# Editing a minibinder against a metagenomic tail protein

The target is a tail protein from metagenomes, possibly just one domain of it: MSIEDIENAIKALGTTDIVTCPLHPVGIPGIGAGAEDANDALGTVFTIDVPKRGVLVSATYFDLDDEGTQVNFYLFKSLPTAIADNAAWTCSDADVIKQVTRLAFFVFNDQTVSQTSEIKNIGKAYTAPEGKFYIQAQCAGTPTIATGSAPRLQLQIQSFDPNFKES

The starting design is an 89-residue minibinder: SESDAEFRENFELLMMQAFYRVQVARQQGGGDDQRQQFRAQLSDLGDAGDEFVTYLFNLAVNPNIPNWREEVIRQLLQFYQRVEERRRQ

This is the structural model for those sequences.
């Protein structure tokens, strides 16, 4: 790779308008009714369309059932081995190399009717060649999720992908 | 050892991190938390990285540099050349 090629790549990133964008919140799919067992998967694998390159700035978890239970989200740049809802959590070495980050939500704002948890100042650069994150949630406690409820994850990303448009 | 594809991916991550961190530090000021986070995000670069990170942070907190994006570009290119020379040894 020539010096000219790398210089052009650096300049392209440096002149891209860098805008922090809150993405649309996405509900965790496939959660069965009733209580979830601690440390099991919460719902099934889902996706969030994201810029193919960017910085994950912050994230918000919407606890629509007001449970206040810690939930972890594992974000992957390619499809991991899926874990069924309420199945024991496993993570193979092959899946670890796909992992972008783990978001642990355990501090909740208890002054509202609904609970939210926010992780600020993540500031993690990533690449996502498929233009999406694959996400699995894990509950650390035993939340009870109402039928039809879908707790939501919202990501705030600063895009370095000039072609990204949230649909 | 790191493959060319892995190096290129890691350098792409470094490029985004550098622009993002300088931009944030210029917007929020150079408090201790920003400095610590800046170093932590770029700490994997070793001794060559320490000098690079120090220069970028000083760039970020200096309000008298209007062409800061051009300076980040220049520093990234110099750092790429230094790291590439080490990889060829």
């Amino acid at each position: 790779m020539s010096i000219e090629d790398i210089e052009n790549a650096i300049k392209a990133l440096g002149t891209t308008d860098i805008v922090t964008c809150p993405l649309h919140p996405v509900g965790i799919p496939g959660i069965g009714a009733g209580a979830e067992d601690a440390n099991d998967a919460l719902g099934t694998v889902f996706t969030i369309d994201v810029p193919k390159r960017g910085v994950l700035v912050s994230a918000t978890y919407f606890d629509l059932d007001d449970e206040g239970t810690q939930v972890n989200f594992y974000l992957f740049k390619s499809l991991p081995t899926a874990i069924a809802d309420n199945a024991a959590w496993t993570c193979s070495d092959a899946d670890v190399i796909k992992q972008v980050t783990r978001l642990a939500f355990f501090v909740f704002n208890d002054q509202t009717v609904s609970q939210t948890s926010e992780i600020k100042n993540i500031g993690k650069a990533y690449t996502a060649p498929e233009g999406k994150f694959y996400i699995q949630a894990q509950c650390a406690g035993t939340p009870t999720i109402a039928t039809g409820s879908a707790p939501r994850l919202q990501l705030q990303i600063q895009s370095f992908d000039p072609n990204f448009k949230e649909s | 050892s790191e493959s060319d594809a892995e190096f290129r991916e890691n350098f792409e991550l470094l490029m985004m991190q550098a622009f993002y961190r300088v931009q944030v530090a210029r917007q929020q000021g150079g408090g201790d938390d920003q400095r610590q986070q800046f170093r932590a995000q770029l700490s994997d670069l070793g001794d060559a990285g320490d000098e690079f990170v120090t220069y970028l942070f000083n760039l970020a907190v200096n309000p008298n540099i209007p062409n800061w994006r051009e300076e980040v570009i220049r520093q990234l290119l110099q750092f790429y050349q230094r790291v590439e020379e080490r990889r060829r040894q």

The site combines a target helix, bearing I3, I6, I10 and L13, with strands and loops that include R53, V55, G123, A125 and F160. Binder helix 1 spans both regions, while helix 4 lies against the target helix. All structures and outcomes here are computational predictions, not experimental measurements.

Each candidate is compared with the parent sequence, the best design so far. Edits always refer to binder residues.

## Around the edges of the site

The first candidate combines Q17E, A48L and Y80L, and scores above the starting design. On helix 4, L80 keeps the tyrosine's contacts with target I3 and I6 and adds I10, so leucine may fit this greasy surface well. On helix 1, E17 gives up hydrogen bonds to the backbone of target G123 and A125. Position 48 makes no lasting target contact. The credit cannot be divided, and all three edits enter the parent sequence.

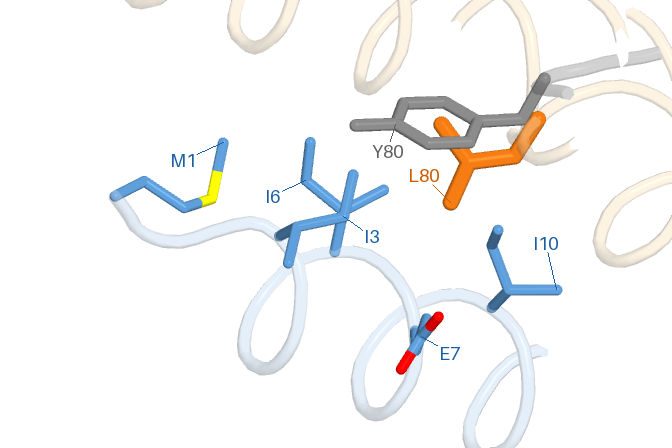
Y80L beside target I3, I6 and I10, with the old side chain gray, the new one orange and target residues blue. Dashes in these pictures mark polar contacts in a single prediction; a bond that most other predictions lack is treated as absent in the text.

With V24Q and A40D, the next candidate scores level with the parent sequence. Q24, on helix 1, gains a hydrogen bond to target N121, while position 40 on helix 2 stays out of contact. An exposed hydrogen bond competes with water, which may limit its value. Neither edit is kept.

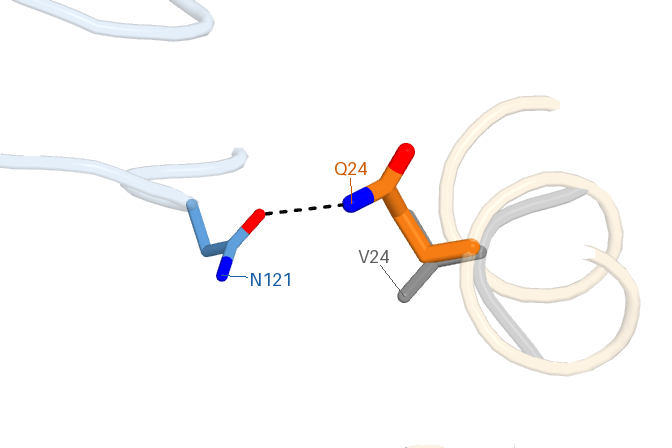
V24Q near target N121.

R8A alone leaves the score about unchanged. Near the start of helix 1, alanine still touches target M1 and I6 but loses the arginine's contact with S2 and its hydrogen bond to the M1 backbone. The long side chain seems dispensable, but the parent sequence stands.

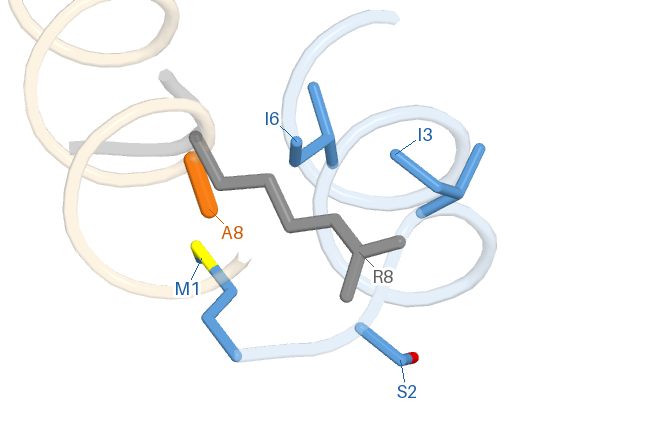
R8A near target M1, S2, I3 and I6.

Pairing R8A with Q81R scores above the parent sequence. A8 behaves as before, while binder F7 gains target I3, E12 gains I6 and F19 gains I18. Since R8A alone is neutral, Q81R or the pairing probably matters. Yet position 81, on helix 4, has no stable target contact before or after, so the mechanism is unclear. Both edits are carried forward.

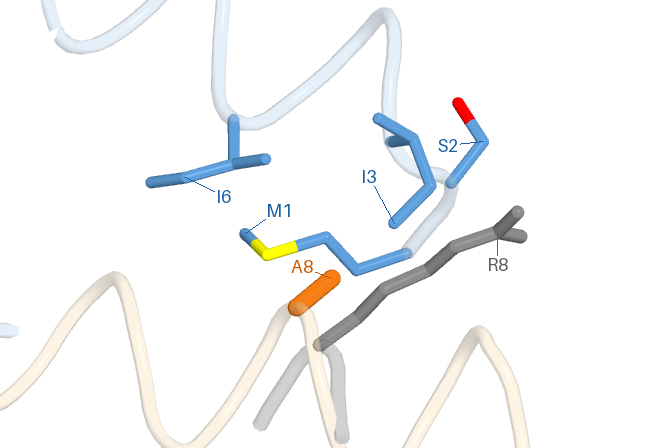
R8A, here from the paired candidate, with target M1, S2, I3 and I6.

## Along the target's strands and helix

L13F with E17A, both on helix 1, scores far below the parent sequence. Binder F13 meets target A125 and Y126 just as leucine does, and A17 only grazes A125. Farther away, binder R69 loses hydrogen bonds to the backbone of target L13 and T16. The bulkier ring might shift the binder, but neither edit is isolated, and both are dropped.

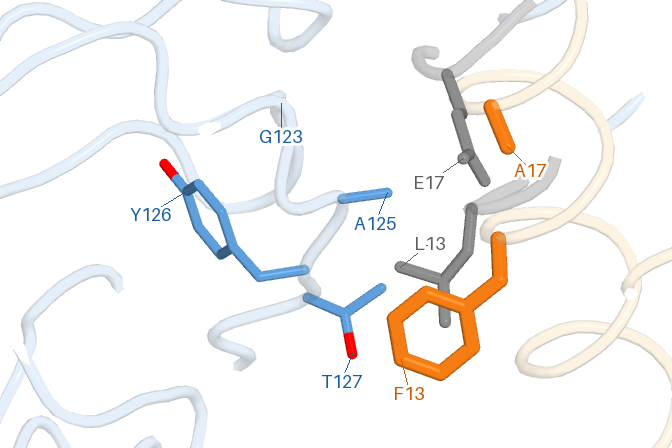
L13F and E17A beside target G123, A125, Y126 and T127.

The helix 4 edit L76Q scores below the parent sequence and is discarded. Glutamine still reaches target I10, but it sets a polar amide against a hydrocarbon side chain, a likely cost. Binder M15 also loses its packing on target A9 and L13.

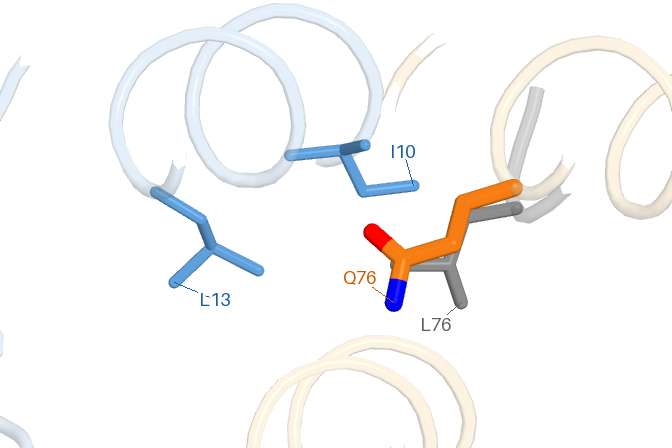
L76Q with target I10 and L13.

A candidate carrying D4L, F19I and Y20R on helix 1 falls far below the parent sequence. L4 loses target I3. I19 retains target F160 but no longer reaches L13 or I18. R20 stays on target V55 and V57, loses G123 and trades a hydrogen bond to N121 for one to Q158. Removing two aromatic rings plausibly thins the packing, though the blame cannot be assigned. None is kept.

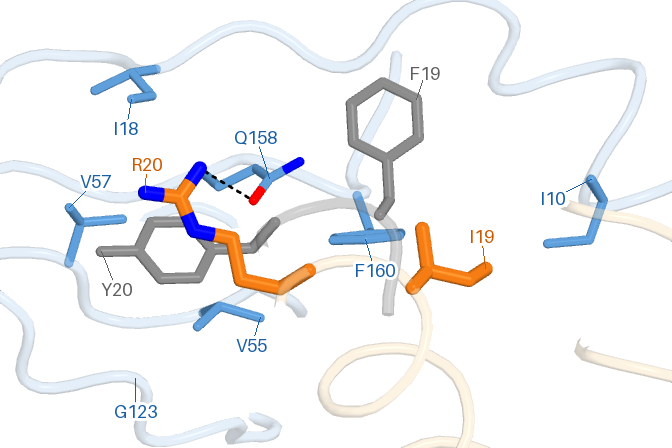
Y20R and F19I among target I18, V55, V57, G123, Q158 and F160.

F7Q also scores far below the parent sequence and is dropped. The phenylalanine on helix 1 packs against target I3, whereas glutamine merely brushes M1. Binder E9 gains a salt bridge to target K77 and a hydrogen bond to T127, but these apparently cannot replace a nonpolar cover for I3.

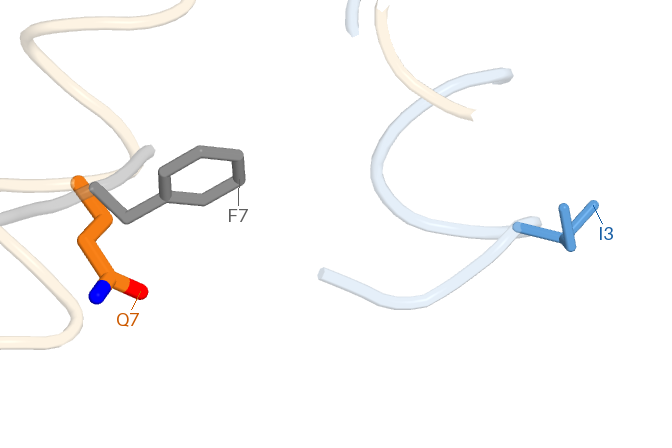
F7Q beside target I3.

Together, M15R, E17Q and Q37V score far below the parent sequence. Binder M15 lies across target A9, I10 and L13, and arginine retains only L13. Binder F11 loses target I6 and I10 as well. Q17 recovers its original backbone hydrogen bonds, while V37 on helix 2 loses a faint touch on target N121. A charge in the nonpolar center is the likeliest problem, though it is not tested alone. All three are rejected.

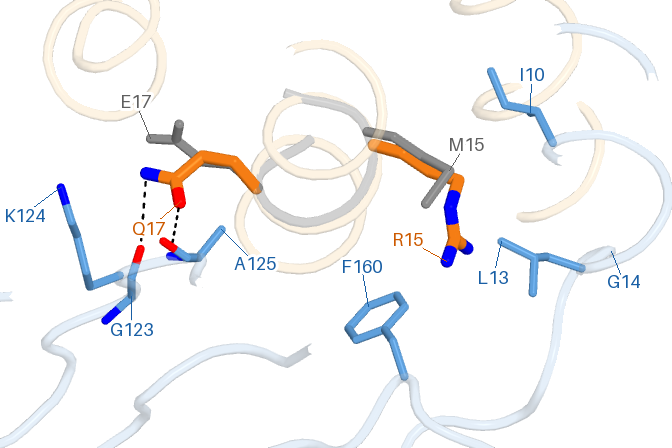
M15R and E17Q with target I10, L13, G123, A125 and F160.

## Between the target helix and F160

F19W scores above the parent sequence. Tryptophan keeps target L13 and F160, though it loses I18. Meanwhile binder M15 gains target F160, and Q34 forms a hydrogen bond to target N121. The broader ring may fill the space between helix and loop more fully. W19 joins the parent sequence.

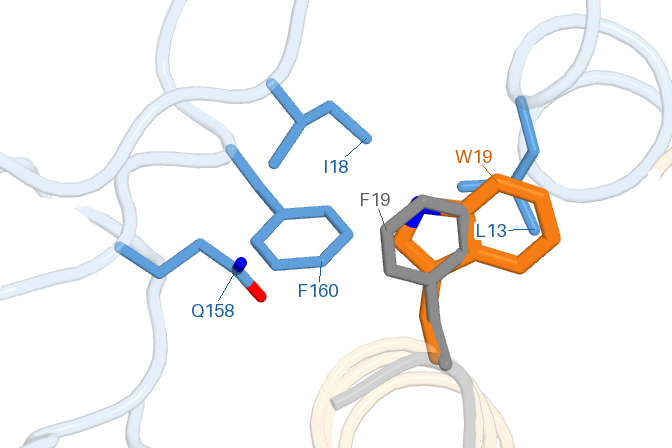
F19W among target L13, I18, Q158 and F160.

On helix 4, the combination L76F, L80F and E84S scores below the parent sequence. F76 adds target L13 and F80 adds target I3, while S84 loses the glutamate's contact with I3. Binder D4, A8 and M15 also lose contacts. The rings may crowd the neighboring helix 1, or the loss of E84 may matter. The edits are left behind.

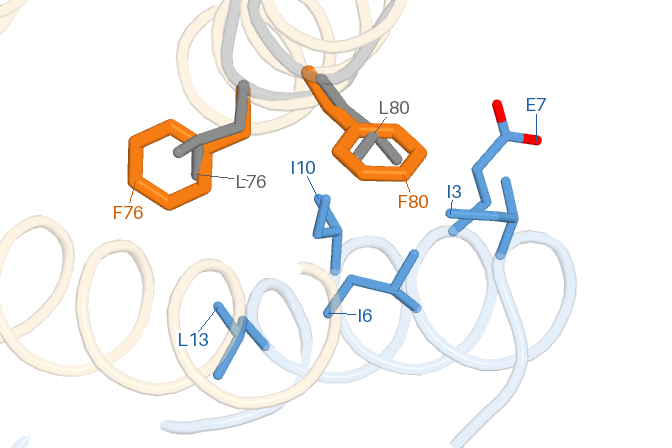
L80F and L76F against target I3, I6, E7, I10 and L13.

E12I plus M16F gives a score below the parent sequence. I12 adds target A9 but cannot make the glutamate's salt bridge with target R53. F16 keeps target R53 and F160 and gains L13, but leaves G54 and A125. Either the missing charge or the stiffer ring could be responsible, and neither edit is retained.

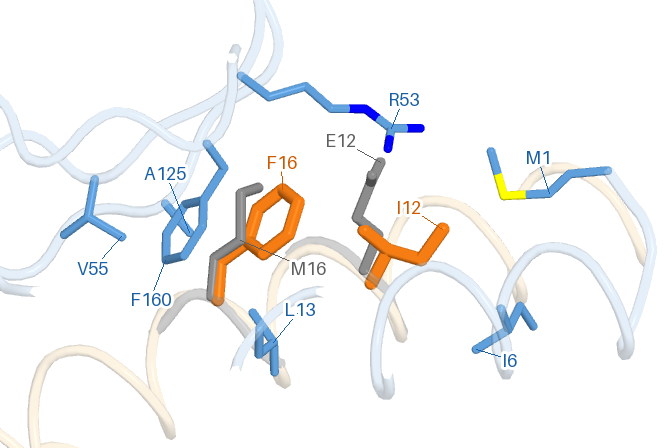
M16F and E12I with target M1, I6, L13, R53, A125 and F160.

## Along binder helix 1

D4N scores about the same as the parent sequence and is not adopted. Asparagine touches target I3 just as aspartate does, suggesting that the negative charge matters little here.

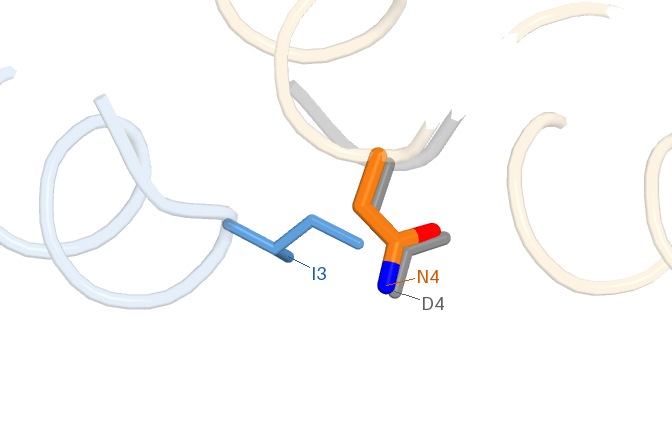
D4N next to target I3.

The candidate with M16K and R21S lands far below the parent sequence. K16 keeps target A125 and F160 and hydrogen-bonds to the Y126 backbone, but loses G54 and R53, whose positive charge may repel it. S21 loses the arginine's hydrogen bonds to the backbone of target I122 and G123. Either loss could be costly, and both edits are dropped.

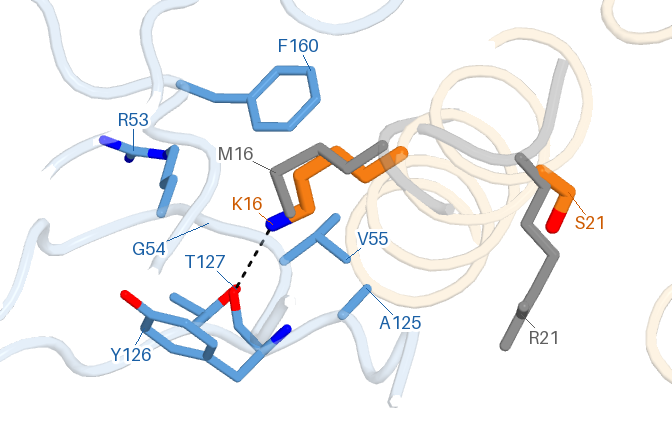
M16K and R21S, with target R53, G54, A125, Y126 and F160.

F11Y scores on a par with the parent sequence, which stays as it is. The ring still packs on target I6 and I10, and the added hydroxyl seems tolerated without finding a partner.

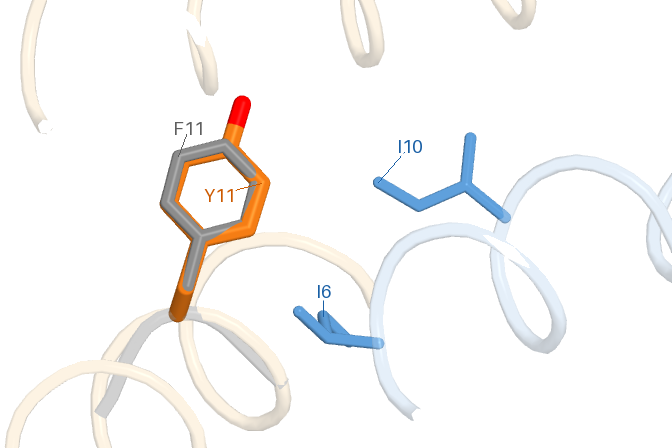
F11Y against target I6 and I10.

A8S with E9D makes no real difference to the score. S8 adds hydrogen bonds to the backbone of target S2 and I3, while D9, like glutamate, only skims M1. These exposed bonds may be no better than bonds to water. Neither edit is kept.

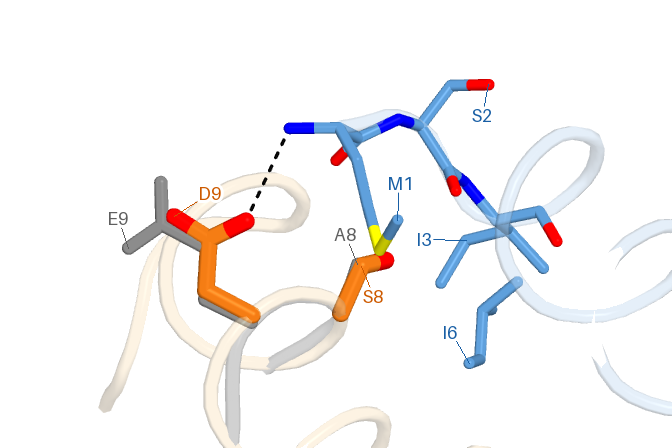
A8S and E9D near target M1, S2, I3 and I6.

## What the target asks of a binder

The best design carries R8A, Q17E, F19W, A48L, Y80L and Q81R. It scores far above the start, with a confidently predicted interface: SESDAEFAENFELLMMEAWYRVQVARQQGGGDDQRQQFRAQLSDLGDLGDEFVTYLFNLAVNPNIPNWREEVIRQLLQFLRRVEERRRQ

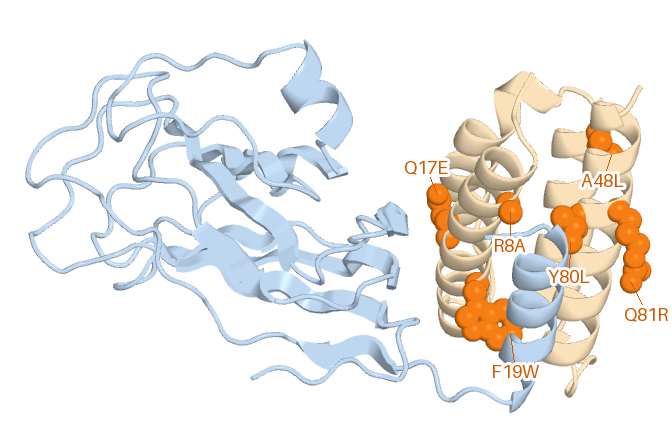
The final complex, with the target pale blue, the binder pale orange and side chains that differ from the start as orange spheres.

The predictions favor a continuous nonpolar cover for the target helix. That means an aromatic binder residue at 7 against target I3, phenylalanine or tyrosine at 11, methionine at 15, and leucines at 76 and 80 around target I10, alongside binder I73 and L77. Tryptophan is favored at 19, between target L13 and F160.

Toward the strands, the models support keeping binder L13, M16 and Y20 for packing, E12 for its salt bridge to target R53, and R21 for its backbone hydrogen bonds. These positions are edited only in combinations, so their individual importance is less certain.

The predictions argue against glutamine at binder positions 7 and 76 and, more tentatively, against positive charges at 15, 16 and 20 or phenylalanines at 13, 16, 76 and 80. Positions 4, 8 and 9 tolerate conservative or small replacements, but extra hydrogen bonds at the rim bring no clear predicted gain.